How does a small helical protein grip a surface that mixes oily and charged side chains? The site on this target, an LTXXQ motif family protein from Hyphomicrobiales (possibly a single domain of it), offers methionines, leucines and phenylalanines alongside arginines and glutamates. A binder must cover the former without burying the latter unpaired.

Target sequence: MLDRIDGRLAFLKTELKITDEQTPSWDELAGVIRSMAESHNALMQGMLKEFEDGEFLKKPLPKRLAYQKTHLEARLEQVKAVSAAVEKLYAKLSDEQKQAADEIVLPMMGMGMGRSGGSGPRIMFR

Starting binder, 74 residues: PSLKERVRRLFREVIEAVRRFIDESGFADERAESTVNTLFTAMTIAKRYFEEGRYEEAEELLEEIEEIVEENAQ

Structure prediction before any mutation:
């Protein structure tokens, strides 16, 4: 589960040319991202289990809304934690490192757009 | 097996494929995250079709879900 996140994080560390002095702040950010990915995977696996049980679409409206609310609240806390770690690291970056950082997408931070090159309109219009 | 039974069996196979995809992708990039969202949306629609007795439509959508998983498992 975390192998691809760790690979992506190692790639980004190299791309940003993170120095030894910057590494503690980088490691803090990487740790927040790993924790976020673990929590999100657990949530998704739980949803799949409920989906297998055939009860996913039968939940009362209040329960469905409460689930959405809990998910959004957890996501907000995750974004706040990532934002705090990024602010600490970014303040230590050189101007060239900041330019590189401004072009990257961190794991878990670019999701939710619903667009994919391979999954085009076939799904959305059937 | 009846169409209903075939579709139910396919649903289970698709859920297992999606479970594996999520675990292996690790949400490492935007494409993986977007794919997971698409898969859940499509499965929800397929489940609705199944519950409404629209088994051929459910089957077609489930097969498309499998294709999406395979295309994005790389």
């Amino acid at each position: 589960m975390l192998d691809r996140i760790d690979g992506r994080l190692a790639f980004l560390k190299t791309e940003l040319k993170i120095t030894d002095e910057q590494t503690p702040s980088w490691d803090e950010l990487a740790g927040v991202i790993r924790s976020m990915a673990e929590s999100h995977n657990a949530l998704m696996q739980g949803m799949l289990k409920e989906f297998e049980d055939g009860e996913f679409l039968k939940k009362p409206l209040p329960k469905r809304l409460a689930y959405q609310k809990t998910h959004l609240e957890a996501r907000l806390e995750q974004v706040k934690a990532v934002s705090a770690a990024v602010e600490k690291l970014y303040a230590k970056l050189s101007d060239e490192q900041k330019q590189a950082a401004d072009e990257i997408v961190l794991p878990m931070m670019g999701m939710g757009m619903g667009r994919s090159g391979g999954s085009g309109p076939r799904i959305m219009f059937r | 097996p009846s169409l209903k039974e075939r579709v139910r069996r396919l649903f289970r196979e698709v859920i297992e494929a999606v479970r594996r995809f999520i675990d292996e992708s690790g949400f490492a990039d935007e494409r993986a995250e977007s794919t997971v969202n698409t898969l859940f949306t499509a499965m929800t629609i397929a489940k609705r079709y199944f519950e409404e007795g629209r088994y051929e439509e459910a089957e077609e959508l489930l097969e498309e879900i499998e294709e999406i998983v395979e295309e994005n498992a790389q």

All structures and binding changes here are computed predictions, not observations. Each round makes replacements in the working design, the best binder so far.

## Round 1

Problem: How does I22K/E51F/E64D, with a replacement in each binder helix, compare with the start?

Solution: Predicted affinity falls, and no reliable binding mode emerges. Binder I22 had rested against target M44 and L48, whereas E51 and E64 only grazed the target. A charge on that oily patch is the likeliest cost, though it is not tested alone.

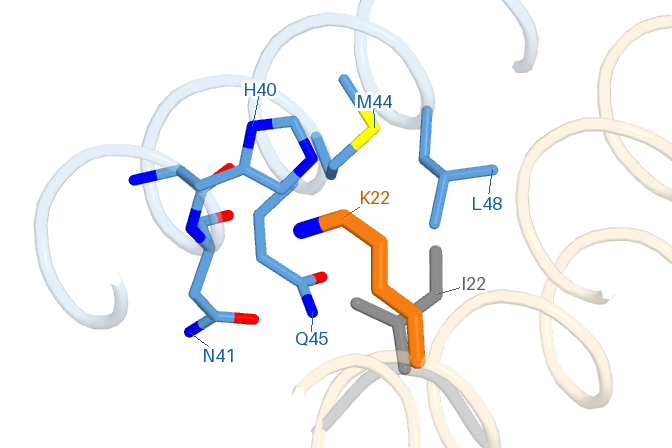
I22K overlaid on the earlier pose near target M44 and L48, with the old side chain gray, the new orange and target residues blue. Only one of the repeated predictions is pictured each time, with dashes for its possible hydrogen bonds; some don't hold up in repeat predictions, and the text doesn't count them.

## Round 2

Problem: What follows from I22W/E33A, in helices 1 and 2?

Solution: The variant ranks lower, with its placement uncertain. Tryptophan may be too bulky against target M44 and L48. Alanine also cannot make binder E33's hydrogen bond to the target M108 backbone, and has little to lay against M108 and M111.

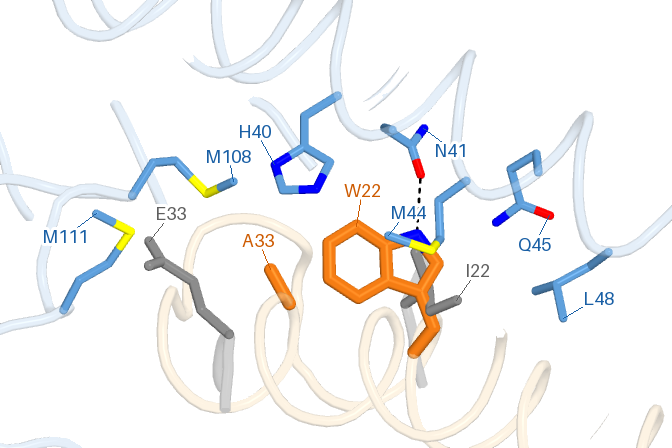
I22W/E33A with target M44, L48, M108 and M111.

## Round 3

Problem: What does T38Y/F40Q/E67V do in helices 2 and 3?

Solution: It gives a poorer predicted binder that the model cannot dock convincingly. Binder F40 had covered target M44, M47 and L48, probably a poor setting for a polar amide. Valine gives up binder E67's salt bridge to target R122, while T38 was peripheral.

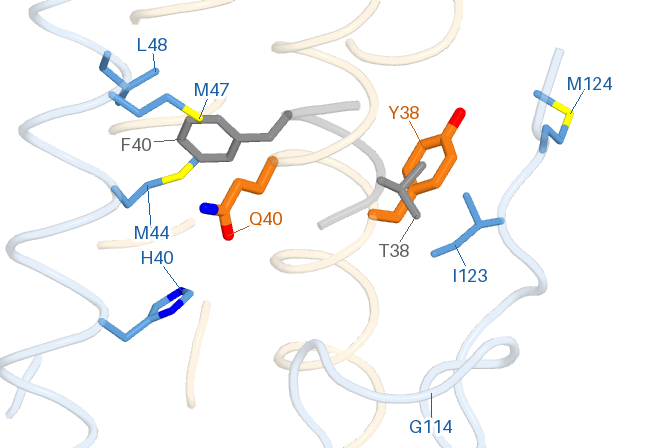
F40Q and T38Y with target M44, M47, L48 and I123.

## Round 4

Problem: How does F27L/R48K fare, altering the first loop and helix 2?

Solution: It scores below the working design, without a trustworthy pose. Binder F27 had nestled among target H40, N41, M44 and M108, and leucine may fill that space less well than a flat ring. Binder R48K keeps its charge at a marginal position.

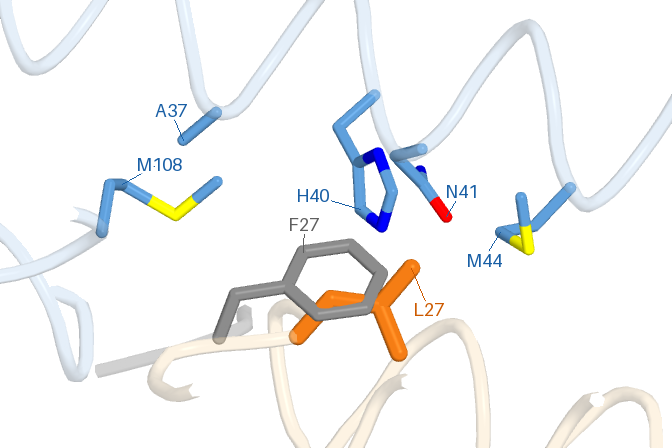
F27L with target H40, N41, M44 and M108.

## Round 5

Problem: What comes of two charge reversals, R19E/E71K, in helices 1 and 3?

Solution: Predicted affinity is lower and the pose is unresolved. Binder R19 had lain against target L48 and paired with E52, which glutamate would probably repel. Binder E71 had no lasting contact to lose.

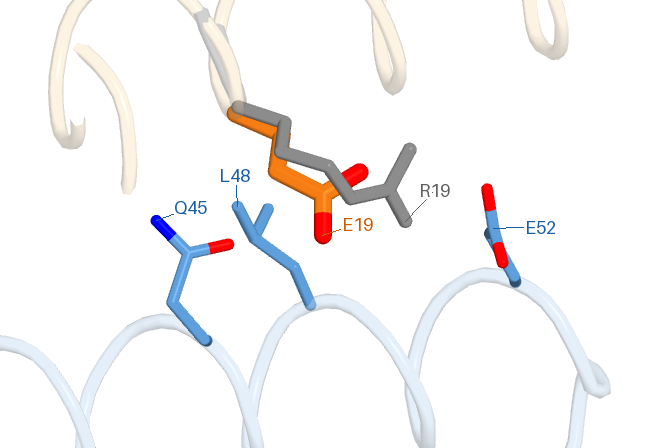
R19E overlaid on the earlier pose, with target Q45, L48 and E52.

## Round 6

Problem: What is the effect of V18W/Q74W, in helix 1 and at the C terminus?

Solution: The design ranks lower and finds no dependable placement. Binder V18 had touched target L48, where an indole may crowd the helices apart. Binder Q74 only brushed target R4.

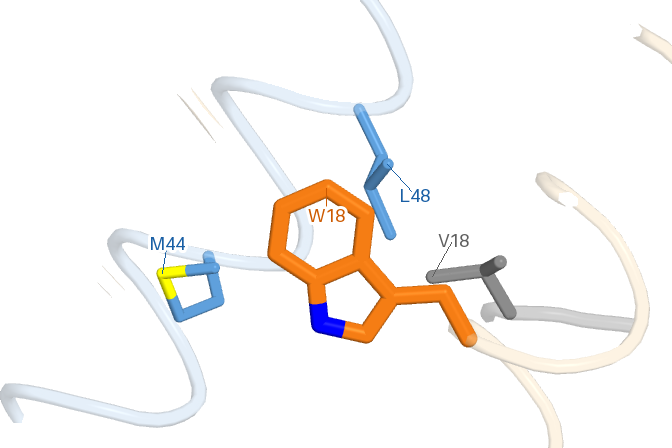
V18W with target M44 and L48.

## Round 7

Problem: Where does G26P/N37E, in the loop and helix 2, leave the design?

Solution: Predicted affinity is about unchanged. Binder E37 gains a salt bridge to target R115, I15 reaches target L48, and P26 merely skims target R4. Meanwhile binder I22 leaves target L48, A28 leaves R4, and E33 loses its hydrogen bond to M108. Gains and losses seem to cancel, and the starting design stays.

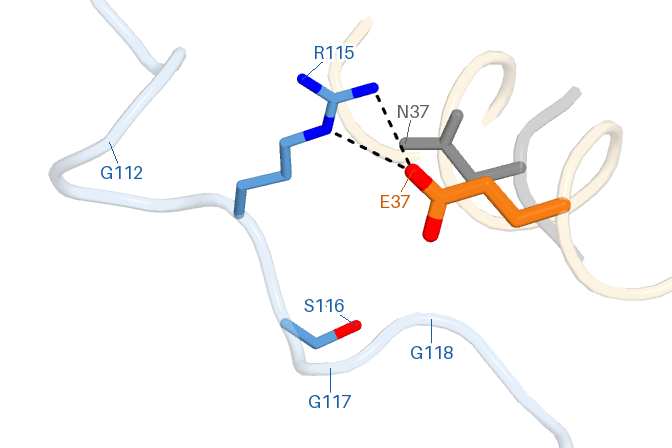
N37E with target G112, R115 and S116.

## Round 8

Problem: How does V18F/E30Q/N37L, across helices 1 and 2, compare?

Solution: Predicted affinity falls, leaving the docking in doubt. Binder E30 had leaned on target G110, and N37 hardly reached G112. As in round 6, an aromatic ring replaces binder V18 beside target L48, which suggests limited room without proving it.

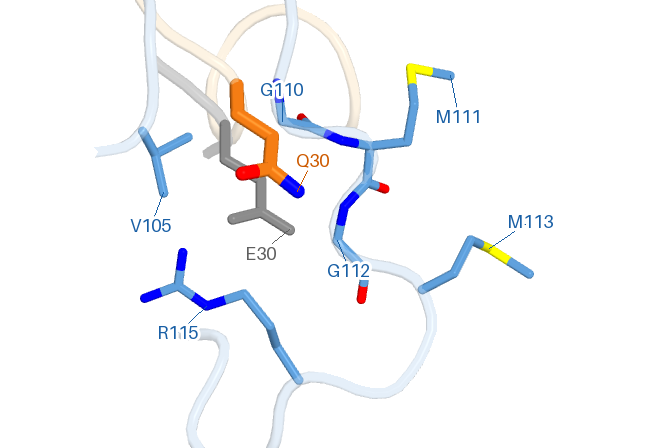
E30Q with target G110, M111 and R115.

## Round 9

Problem: What happens with R19Q/M43Q/A73P, spread over all three helices?

Solution: The variant is a poorer predicted binder, with no settled pose. Glutamine cannot reproduce binder R19's salt bridge to target E52, and is a more polar partner for target F51 than binder M43 was. Proline may also fray helix 3.

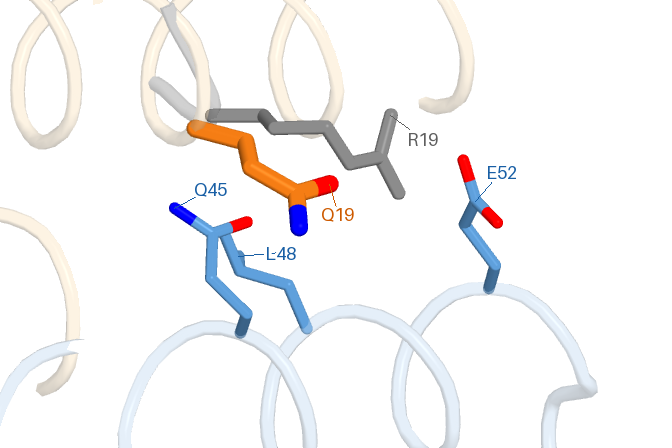
R19Q overlaid on the earlier pose, with target Q45, L48 and E52.

## Round 10

Problem: What does A28V/S34R do in the loop and helix 2?

Solution: Predicted affinity rises. Binder V28 touches target I5 as well as R4, while position 34 still has no stable partner. The binder shifts: R19 and I22 engage target Q45, and D23 hydrogen-bonds to target N41, although I22 leaves L48 and E33 leaves M108. Valine's extra nonpolar surface is a plausible cause, but is not isolated. Both replacements enter the working design.

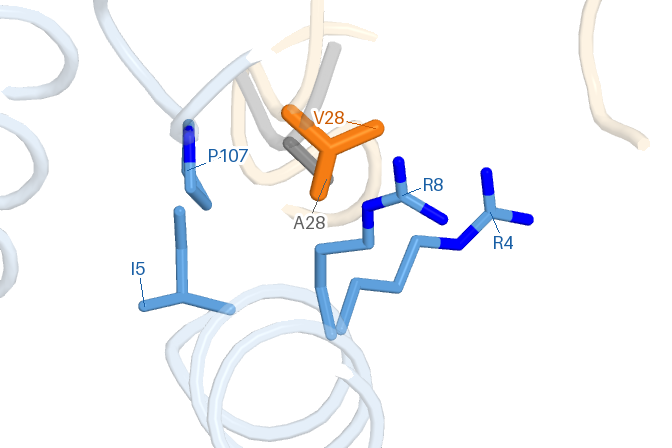
A28V with target R4, I5, R8 and P107.

## Round 11

Problem: How do the neighboring loop replacements G26Q/F27Y fare?

Solution: They score below the working design. Binder Q26 hydrogen-bonds to the target's N-terminal backbone, which glycine scarcely approached. The ring at binder position 27 keeps target H40 and trades M44 for N41 and M108, while I22 loses target Q45. These contacts do not readily explain the drop, and neither replacement is kept.

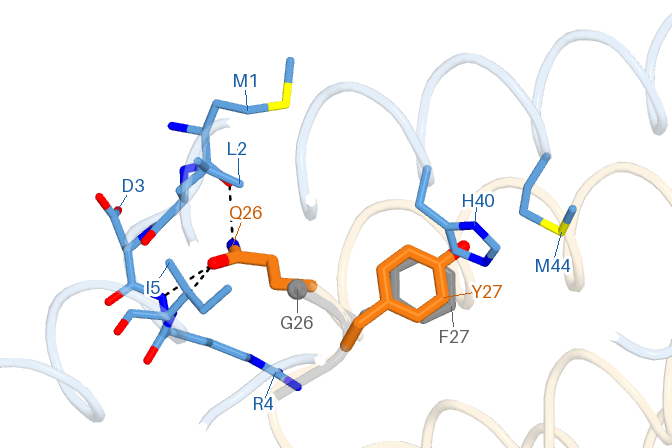
F27Y and G26Q with target M1, R4, I5, H40 and M44.

## Round 12

Problem: What results from R19I/I22V, both in helix 1?

Solution: Predicted affinity is far lower, and no credible pose remains. Isoleucine cannot keep binder R19's salt bridge to target E52, and valine has less reach toward target M44 and Q45 than binder I22. The two losses may compound.

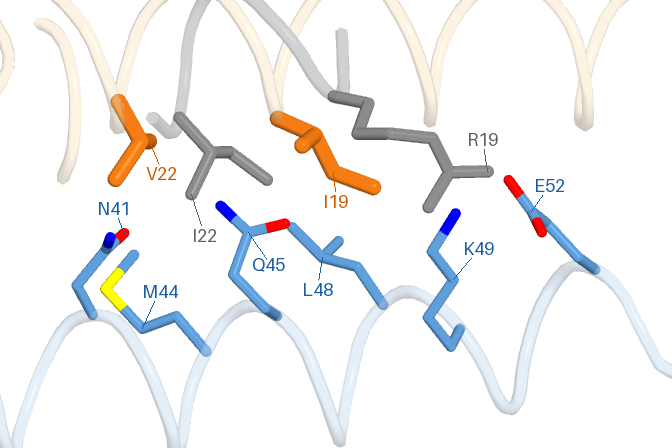
R19I/I22V with target M44, Q45, L48 and E52.

## Round 13

Problem: What is the outcome of G26Q/N37H/F40L, in the loop and helix 2?

Solution: The design ranks far higher, in a shifted pose. Binder Q26 lies against target L2 and R4 and hydrogen-bonds to the backbone of R4 and I5. Binder H37 meets target M47 and F56, where asparagine had no regular partner. Binder L40 keeps target M47 and L48 and adds F51 and F56, perhaps because a smaller nonpolar group seats more closely.

Elsewhere, binder I22 regains target L48 as V18 leaves it, and S25 bonds to target H40. Q26 also appeared in round 11, so the combination deserves the credit. All three replacements are carried forward.

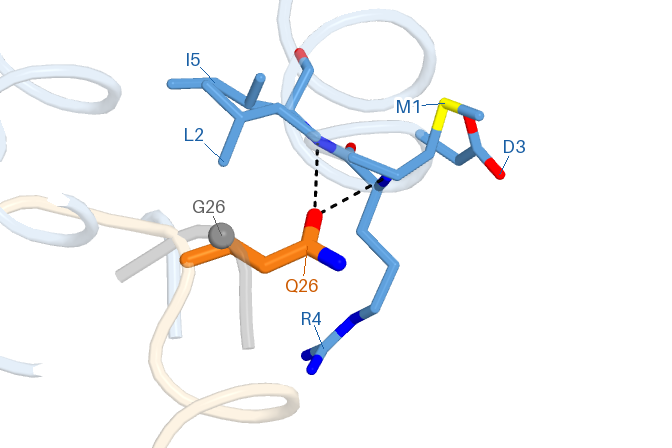
G26Q with target L2, R4 and I5.

## Round 14

Problem: How does V28A/E33D/K47I, in the loop and helix 2, compare?

Solution: Predicted affinity falls sharply and the binder moves. Binder V28 had come to rest on target M36 and H40, but alanine touches R4 instead. Binder E33 had lain along target H40, L43 and M44 and paired with R75; the shorter aspartate keeps only a hydrogen bond to H40. Binder I47 gains target F51 and L57, apparently too little to compensate.

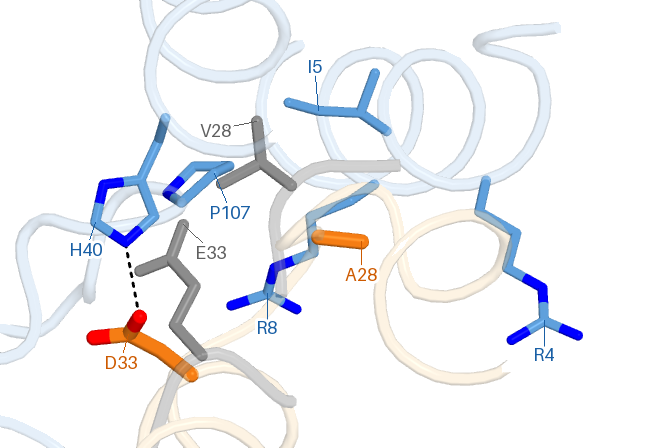
V28A/E33D with target R4, I5 and H40, the old binder overlaid on the new pose.

## Round 15

Problem: What follows from I22S/V28F/H37M, in helix 1, the loop and helix 2?

Solution: This is a poorer predicted binder. Binder F28 adds target R75, P107 and M108, and M37 keeps target M47 and F56. However, binder S22 hardly reaches target M44, Q45 and L48, and Q26 loses target L2. Lost packing at position 22 probably outweighs the additions.

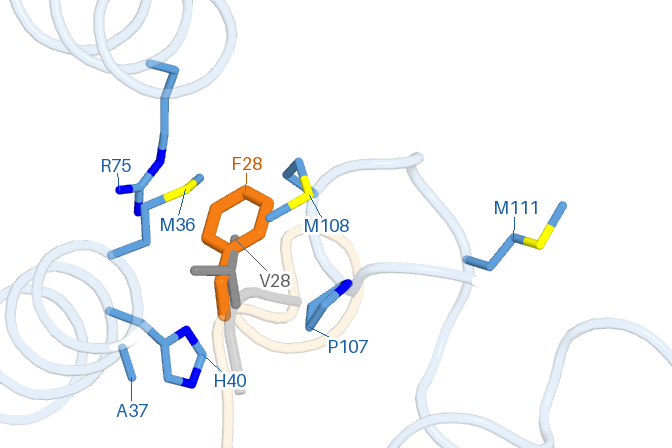
V28F with target M36, H40, R75 and P107.

## Round 16

Problem: What does Q26K/E33H/V36F do in the loop and helix 2?

Solution: It scores far below the working design, in an altered pose. Binder K26 loses glutamine's hydrogen bonds to the target backbone and puts a positive charge beside target R4. Binder H33 still bonds to target H40, but loses E33's packing and its salt bridge to R75. Binder F36 touches target M44 and M47 as valine did, so the charge changes are the likelier cause.

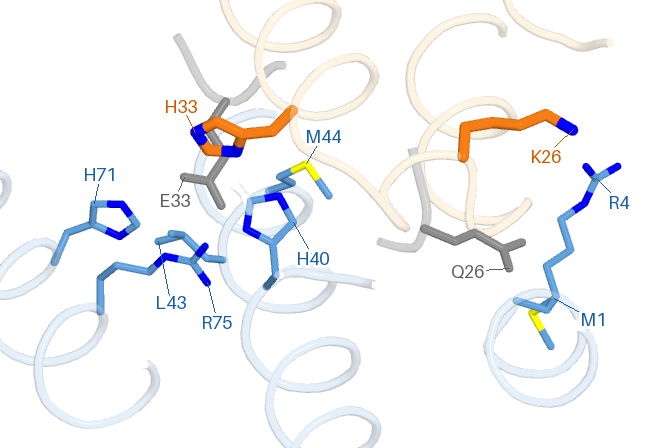
Q26K/E33H with target R4, H40 and R75.

## What the target wants

The best design overall comes from round 13. It carries G26Q/A28V/S34R/N37H/F40L, ranks far above the start and has a confidently predicted interface.

Final binder: PSLKERVRRLFREVIEAVRRFIDESQFVDERAERTVHTLLTAMTIAKRYFEEGRYEEAEELLEEIEEIVEENAQ

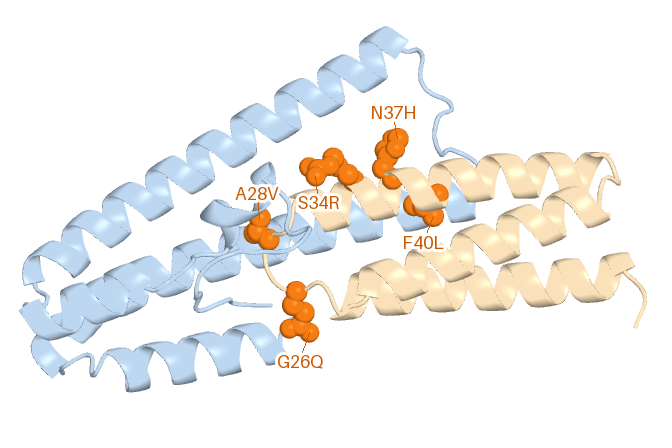
The final complex, with the target pale blue, the binder pale orange and side chains that differ from the start as orange spheres.

The predictions favor a nonpolar face of moderate-sized side chains, binder I15, I22, V36, L40 and M43, together with H37, over target M44, M47, L48, F51 and F56. In the loop, they favor Q26 bonding to the target's N-terminal backbone, F27 against target I5, R8, P107 and R126, and V28 on M36 and H40. Long, charged side chains complete the interface: binder R19 pairs with target E52, and binder E30 and E33 with target R75.

The predictions disfavor aromatic bulk at binder position 18, and charged, larger or smaller substitutes for I22. They also argue against a polar amide at 40, lysine at 26 beside target R4, and replacing R19, F27 or E33. Because every round changes several residues together, these preferences remain inferences.